# A minibinder against an HPt domain-containing protein

The target is a bacterial HPt domain-containing protein.

Target sequence: MTNGQSIKQIKQYLFEQFSLTEEQIETMLPGFISTLVSHMQNLENALVENNPTTMGRAAHTIKGAFLNLGLEECAQTASLIEEKGKAGDMTTDFQKLINDLRCCLDPVISPLQPE

Starting minibinder: GPSLYRLPFEDEDGNEFVVLSKDKKEVAKVLRKRFKSKEAAKQAILKQLAVAGTFAREVYNELAK

This is the structural model for those sequences.
Amino acid sequence: MTNGQSIKQIKQYLFEQFSLTEEQIETMLPGFISTLVSHMQNLENALVENNPTTMGRAAHTIKGAFLNLGLEECAQTASLIEEKGKAGDMTTDFQKLINDLRCCLDPVISPLQPE
Amino acid sequence: GPSLYRLPFEDEDGNEFVVLSKDKKEVAKVLRKRFKSKEAAKQAILKQLAVAGTFAREVYNELAK
């Protein structure tokens, strides 16, 4: 069961890096969540297309968003997807890696994983 | 080649504007002019963090000088 750990990590990162108040962070959070949801959807679409190059680019994009928001563990998973996709490694179980990535995210951030 | 960032903003009065630039100093100057304070400009660029992370952080650092 996911709880809110990614959101808590984003909030802590923003507080530590930029000295933002809780109120300022709460104002920004909806936009950050929307971005992560959008990038996750793009990664899922790349899986449906079964195109390693598109997968690698989509993974690169969401990895960037994770790092930009201080979500290093999620970024590590996305980095593996990027690496295997750009290498054209067709033996990679991308569905499993994307499922692992979904597990990194809170249900609020990743609506494609409501349960 | 390098891409231009298309950065939408909303000022304190609710007016929307867009900055199209790849130059962090140019963006910082525009934000300092459009927002009522340095701190408001810093908050505005941080809203772009997820999308333009490294560039947004560089603009933030320019504003913090």

Every structure and binding outcome described here is a computational prediction, not a measurement.

## The loop and its flanking helices

The first trial pairs V51→Q, in the binder's loop between helices 2 and 3, with R57→I in helix 3. V51 rests on target T35, while R57 hydrogen-bonds to target Y13 and lies against F18. The variant is predicted to bind less tightly than the starting sequence, which remains the working design. No reliable pose emerges. Isoleucine cannot form arginine's hydrogen bond, which may matter, but the two effects cannot be separated.

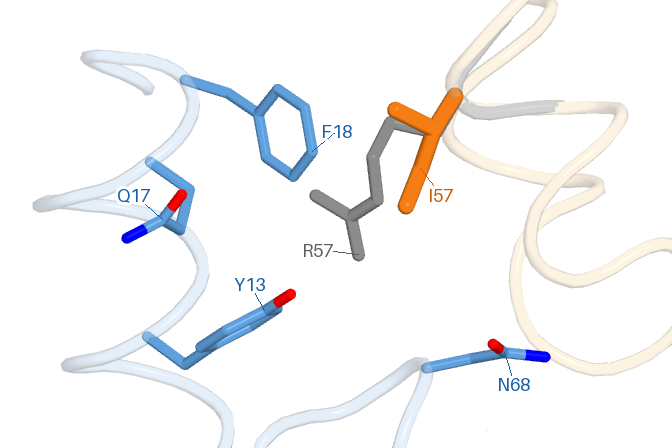
R57→I overlaid on the earlier pose, with the old side chain gray, the new one orange and target Y13, Q17, F18 and N68 blue. The close-ups each come from a single predicted structure, whose polar contacts are dashed; some don't hold up in repeat predictions, and the text doesn't count them.

Next come L46→F and K47→R in helix 2. L46 sits against target F18, L20 and M28, and K47 only grazes M28 and F32. With both in place, predicted binding is weaker than for the working design, and the pose is uncertain. Since arginine preserves lysine's charge, the bulkier ring is the likelier cause.

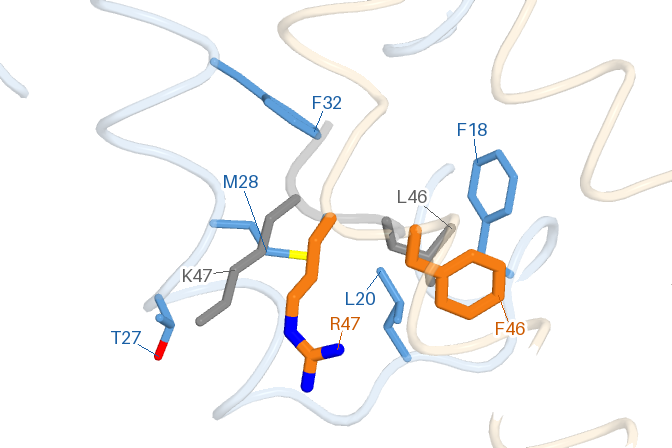
L46→F and K47→R near target F18, L20, T27, M28 and F32.

Y5→Q alters a residue in the binder's first strand that has no steady contact with the target. It produces much looser predicted binding, with no dependable pose, and is set aside. The contacts offer no explanation.

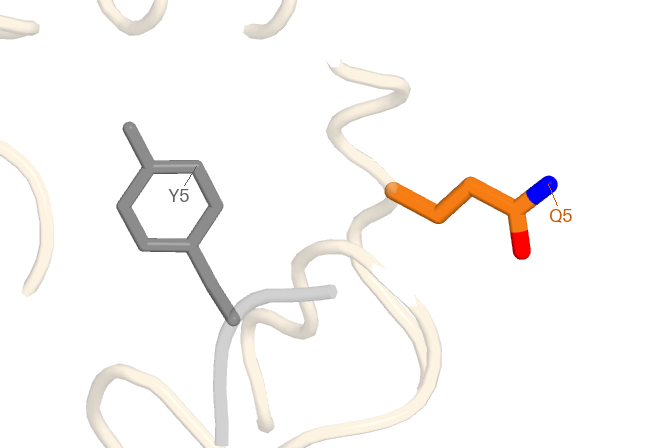
Y5→Q overlaid on the earlier pose, with no target residue close enough to draw.

## Helix 2 and the surface around F32

Q43→L replaces a helix 2 glutamine lying against target Q24 and M28. When it is modeled, the complex is stabilized, and the variant becomes the working design. Leucine touches the same residues, so the gain probably reflects a better chemical match: a nonpolar side chain suits methionine and the aliphatic part of Q24.

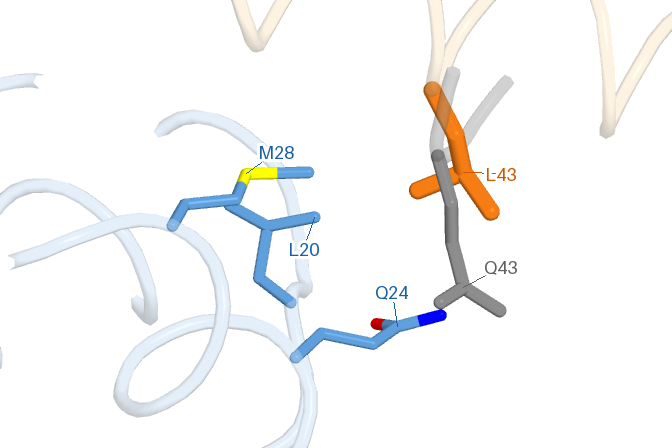
Q43→L beside target L20, Q24 and M28.

A50→V enlarges a loop residue that touches target F32 and T35 and hydrogen-bonds through its backbone to H39. This variant is predicted to bind more tightly than the working design and replaces it. Valine keeps those interactions and also reaches target L36, A65 and L69, while binder R57 gains contact with N68. The added methyl groups appear to fill a hydrophobic pocket that alanine leaves partly empty.

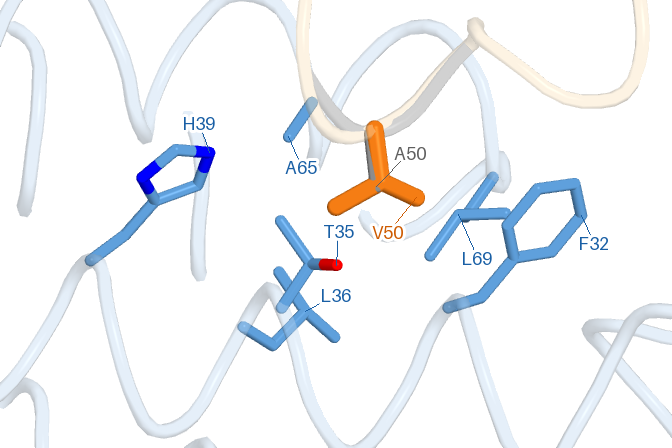
A50→V among target F32, T35, L36, H39, A65 and L69.

L49→Q changes a helix 2 leucine that contacts target F18, F32 and N68, with a backbone hydrogen bond to N68. With glutamine in place, predicted binding is far weaker, and the binder has no reliable placement. A polar amide is probably a poor substitute for leucine between aromatic rings.

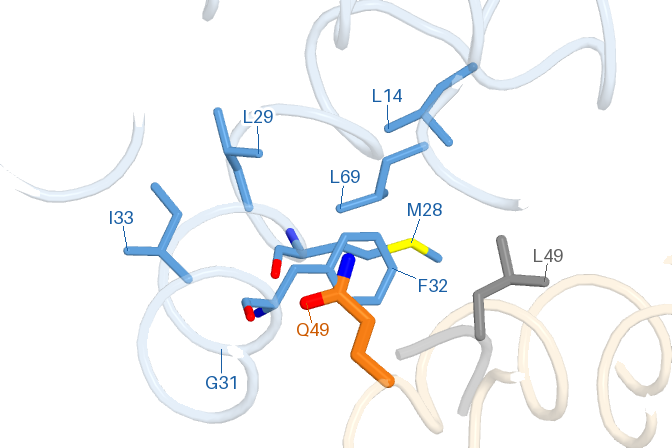
L49→Q overlaid on the earlier pose, near target L14, M28, F32 and L69.

The following trial combines L46→F with L49→F. At this stage L46 touches target F18 and L20, and L49 touches F18, F32 and N68. Compared with the working design, the pair produces looser predicted binding. F46 extends to target L14, M28 and F32, but F49 lacks leucine's contact with F32, and binder R57 loses its hydrogen bond to Y13. The rings may crowd the site, so that broader contact comes at the expense of fit.

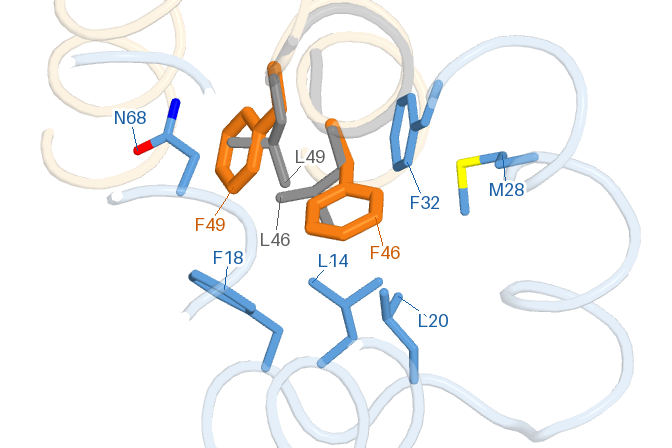
L46→F and L49→F among target L14, F18, L20, M28, F32 and N68.

Y5→Q returns, now with L46→T. Y5 still has no steady target contact, and L46 rests on target F18 and L20. The modeled complex is stabilized, and both substitutions enter the working design. T46 keeps leucine's partners and Q5 stays off the interface, while binder L43 loses contact with M28 and L49 with F32. These contacts do not explain the gain. Y5→Q fared badly alone, which might point to threonine, but that trial preceded L43 and V50, so neither substitution can be credited.

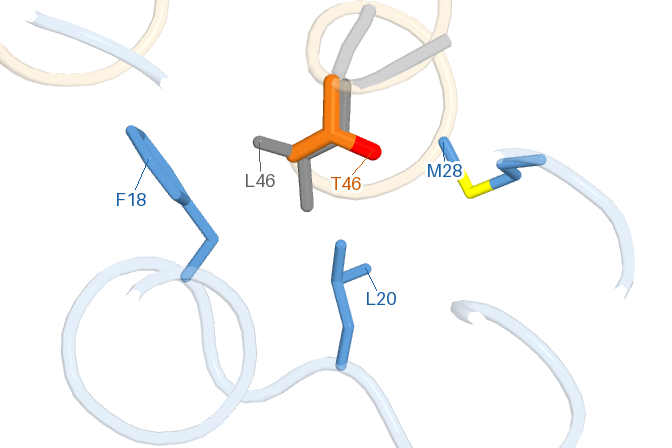
L46→T beside target F18, L20 and M28.

## Contacts with N68, M28 and T35

G53→N in the loop is tried with R57→F. The backbone of G53 hydrogen-bonds to target N68; R57 now hydrogen-bonds to Y13 and N68 and lies against F18 and N68. The variant is predicted to bind far less tightly than the working design, and its pose is unresolved. Phenylalanine cannot supply arginine's hydrogen bonds, and the loop may need glycine's small size or flexibility. Either could account for the loss.

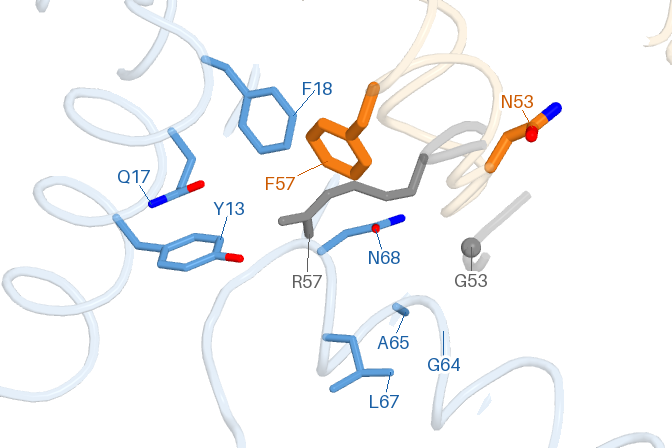
G53→N and R57→F near target Y13, Q17, F18, G64, A65, L67 and N68.

L43→P and K47→S both fall in helix 2, where L43 now only brushes target L20 and Q24, and K47 rests on M28. With these in place, predicted binding is much weaker. P43 contacts Q24, S47 contacts M28, and binder R57 gains a hydrogen bond to the backbone of target L67, so the contacts do not explain the decline. Proline may strain the helix, or serine may cover M28 less well than lysine's long chain.

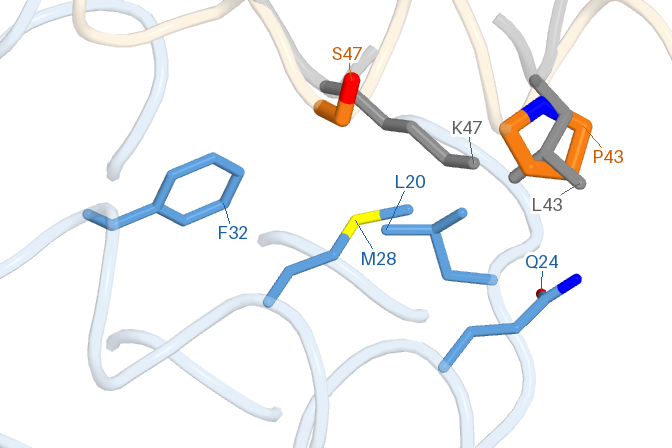
L43→P and K47→S near target L20, Q24, M28 and F32.

E10→V changes a first-strand residue with no steady target contact, and the accompanying V51→P changes the loop residue on target T35. Together they produce tighter predicted binding, and both are carried forward. P51 still rests on T35, and V10 remains off the interface. Proline may hold the loop in its binding conformation, and valine generally suits a strand, but their contributions are not isolated.

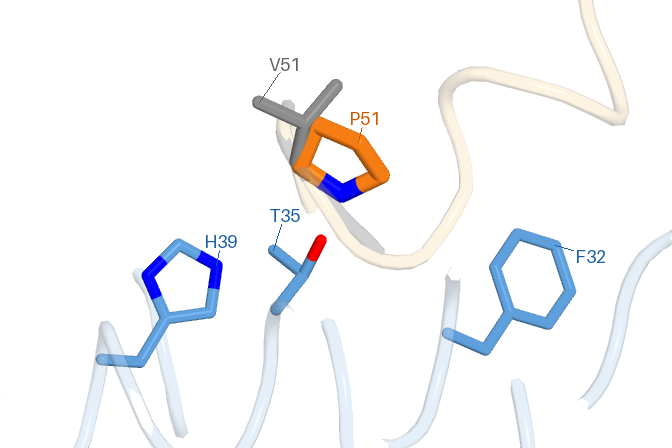
V51→P beside target F32, T35 and H39.

## The surface around F18

L49→F is next combined with R57→W. Both original residues contact target F18 and N68, and R57 hydrogen-bonds to Y13, N68 and the backbone of L67. When the pair is modeled, the complex is greatly destabilized and has no trustworthy pose. Tryptophan is unlikely to reproduce arginine's hydrogen-bond network, and two new aromatic side chains may crowd F18.

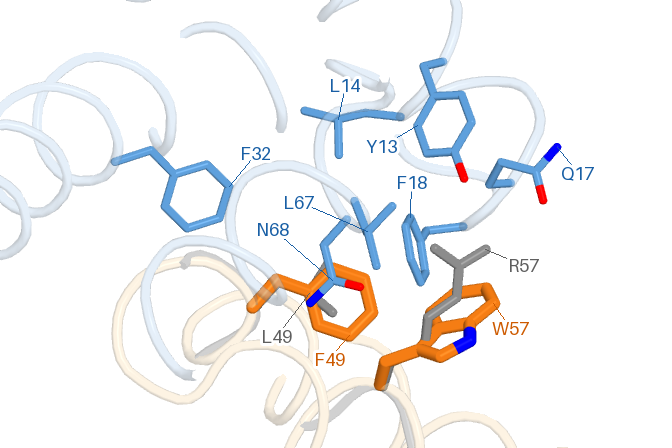
L49→F and R57→W overlaid on the earlier pose, near target Y13, F18, F32, L67 and N68.

T46→W replaces the threonine resting on target F18 and L20. This variant is predicted to bind far less tightly than the working design, again without a reliable pose. Taken with the phenylalanine trials, the result suggests that position 46 has room for threonine or leucine but accommodates aromatic rings poorly.

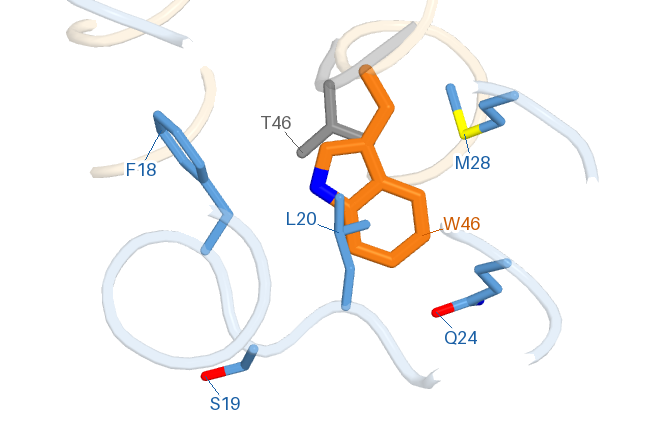
T46→W near target F18, S19, L20, Q24 and M28.

P8→V, at a first-strand position with no steady target contact, is paired with T54→P in helix 3, where threonine skims target H60, G64 and N68. With both in place, predicted binding is much weaker. V8 stays off the interface, P54 presses against H60 and G64, and the binder shifts on the target. Adding or removing a proline changes backbone constraints, so either substitution could disturb the fit.

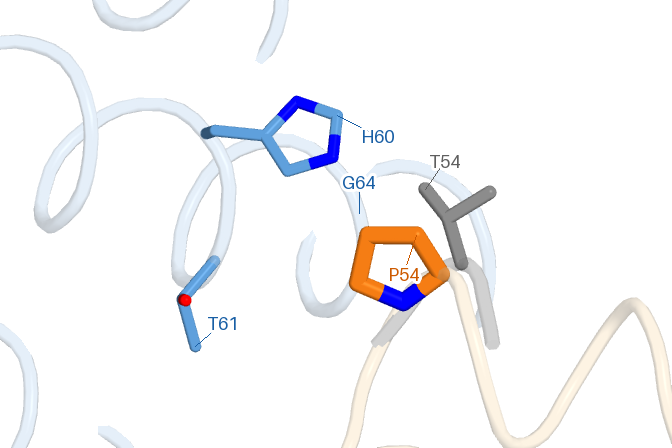
T54→P beside target H60, T61 and G64.

L49→M exchanges the leucine against target F18 and N68 for another hydrophobic residue. Relative to the working design, it produces looser predicted binding. Methionine keeps both contacts and the backbone hydrogen bond to N68, and binder L43 regains M28, so no lost contact explains the result. Leucine's compact, branched shape may simply fit better than a flexible chain.

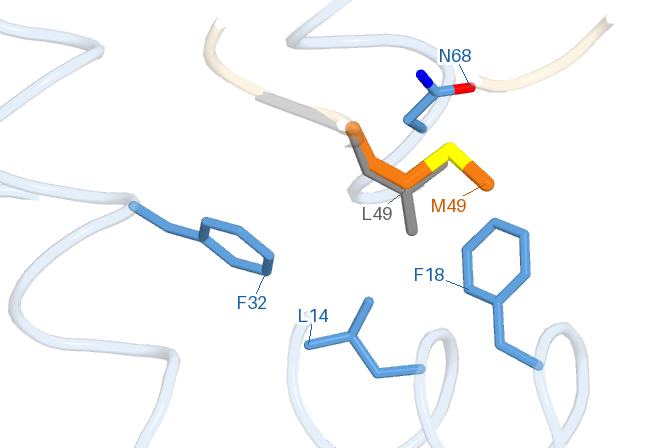
L49→M among target L14, F18, F32 and N68.

## Helix 3 and the contacts near Q24 and L36

R57→I is tried with Y60→M. R57 hydrogen-bonds to target Y13, N68 and the L67 backbone, while Y60 lies against F18 and hydrogen-bonds to its backbone. The modeled complex is greatly destabilized, and no clear pose is found. Neither new side chain can replace those hydrogen bonds, which probably help orient helix 3.

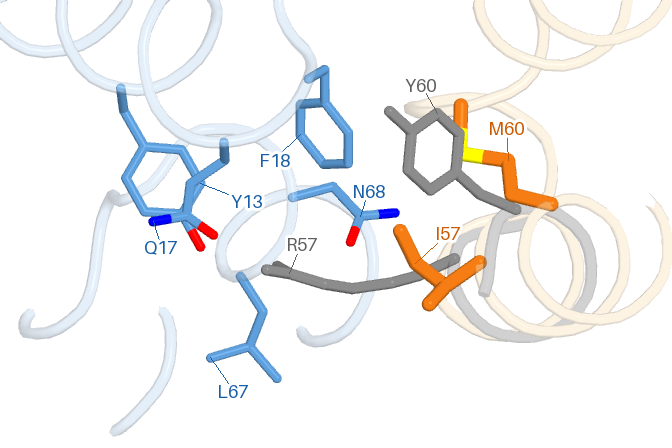
R57→I and Y60→M near target Y13, Q17, F18, L67 and N68.

L43→F, at the residue touching target Q24, is paired with V50→K, in the pocket formed by target F32, T35, L36, A65 and L69. The variant is predicted to bind far less tightly than the working design, and its placement is uncertain. Forcing a long, charged lysine into a largely nonpolar pocket is the likelier cause, although F43 may contribute.

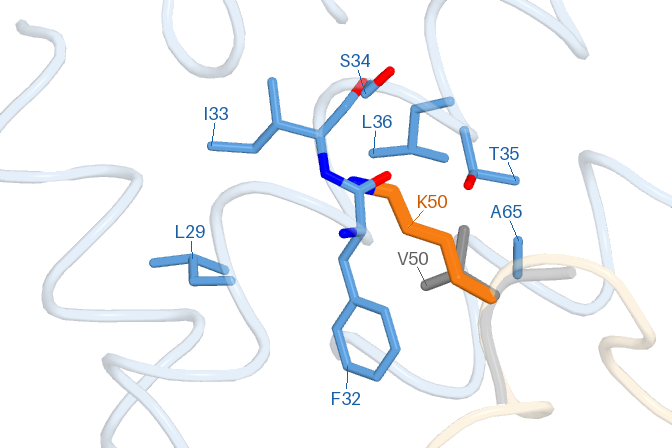
V50→K overlaid on the earlier pose, near target F32, T35, L36 and A65.

## What the target asks of a binder

The best design carries Y5→Q, E10→V, Q43→L, L46→T, A50→V and V51→P. It has a confidently modeled interface and is predicted to bind far more tightly than the starting sequence.

Final sequence: GPSLQRLPFVDEDGNEFVVLSKDKKEVAKVLRKRFKSKEAAKLAITKQLVPAGTFAREVYNELAK

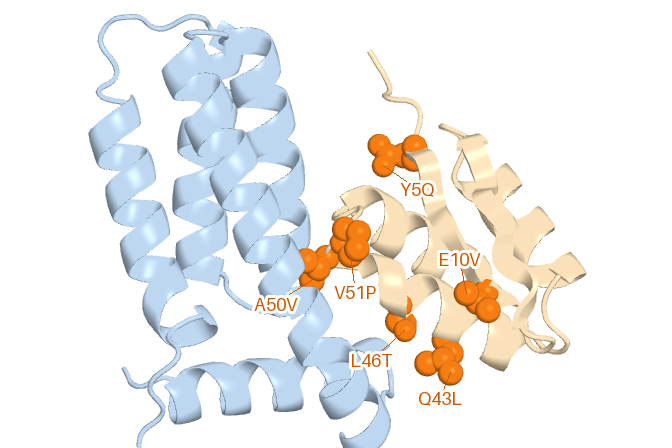
The final complex, with the target pale blue, the binder pale orange and side chains that differ from the start as orange spheres.

The predictions favor modestly sized, mostly nonpolar side chains along helix 2 and the loop. The clearest evidence supports valine at position 50, in the target pocket by F32, L36 and L69; leucine at 49, against F18 and N68; and leucine at 43, beside Q24. Threonine at 46 and proline at 51 suit the contacts with F18 and L20 and with T35, respectively, though each arrived with a second substitution.

The predictions also favor keeping the hydrogen bonds around this core: from the binder backbone at 49 and G53 to target N68, from the backbone at 50 to H39, from R57 to Y13, N68 and L67, and from Y60 to the F18 backbone. Every variant lacking R57 fares worse, although none changes it alone.

They disfavor tryptophan at 46 and glutamine or methionine at 49. On the less direct evidence of paired substitutions, a binder should also avoid phenylalanine at 46 or 49, lysine at 50, and proline at helical positions 43 and 54.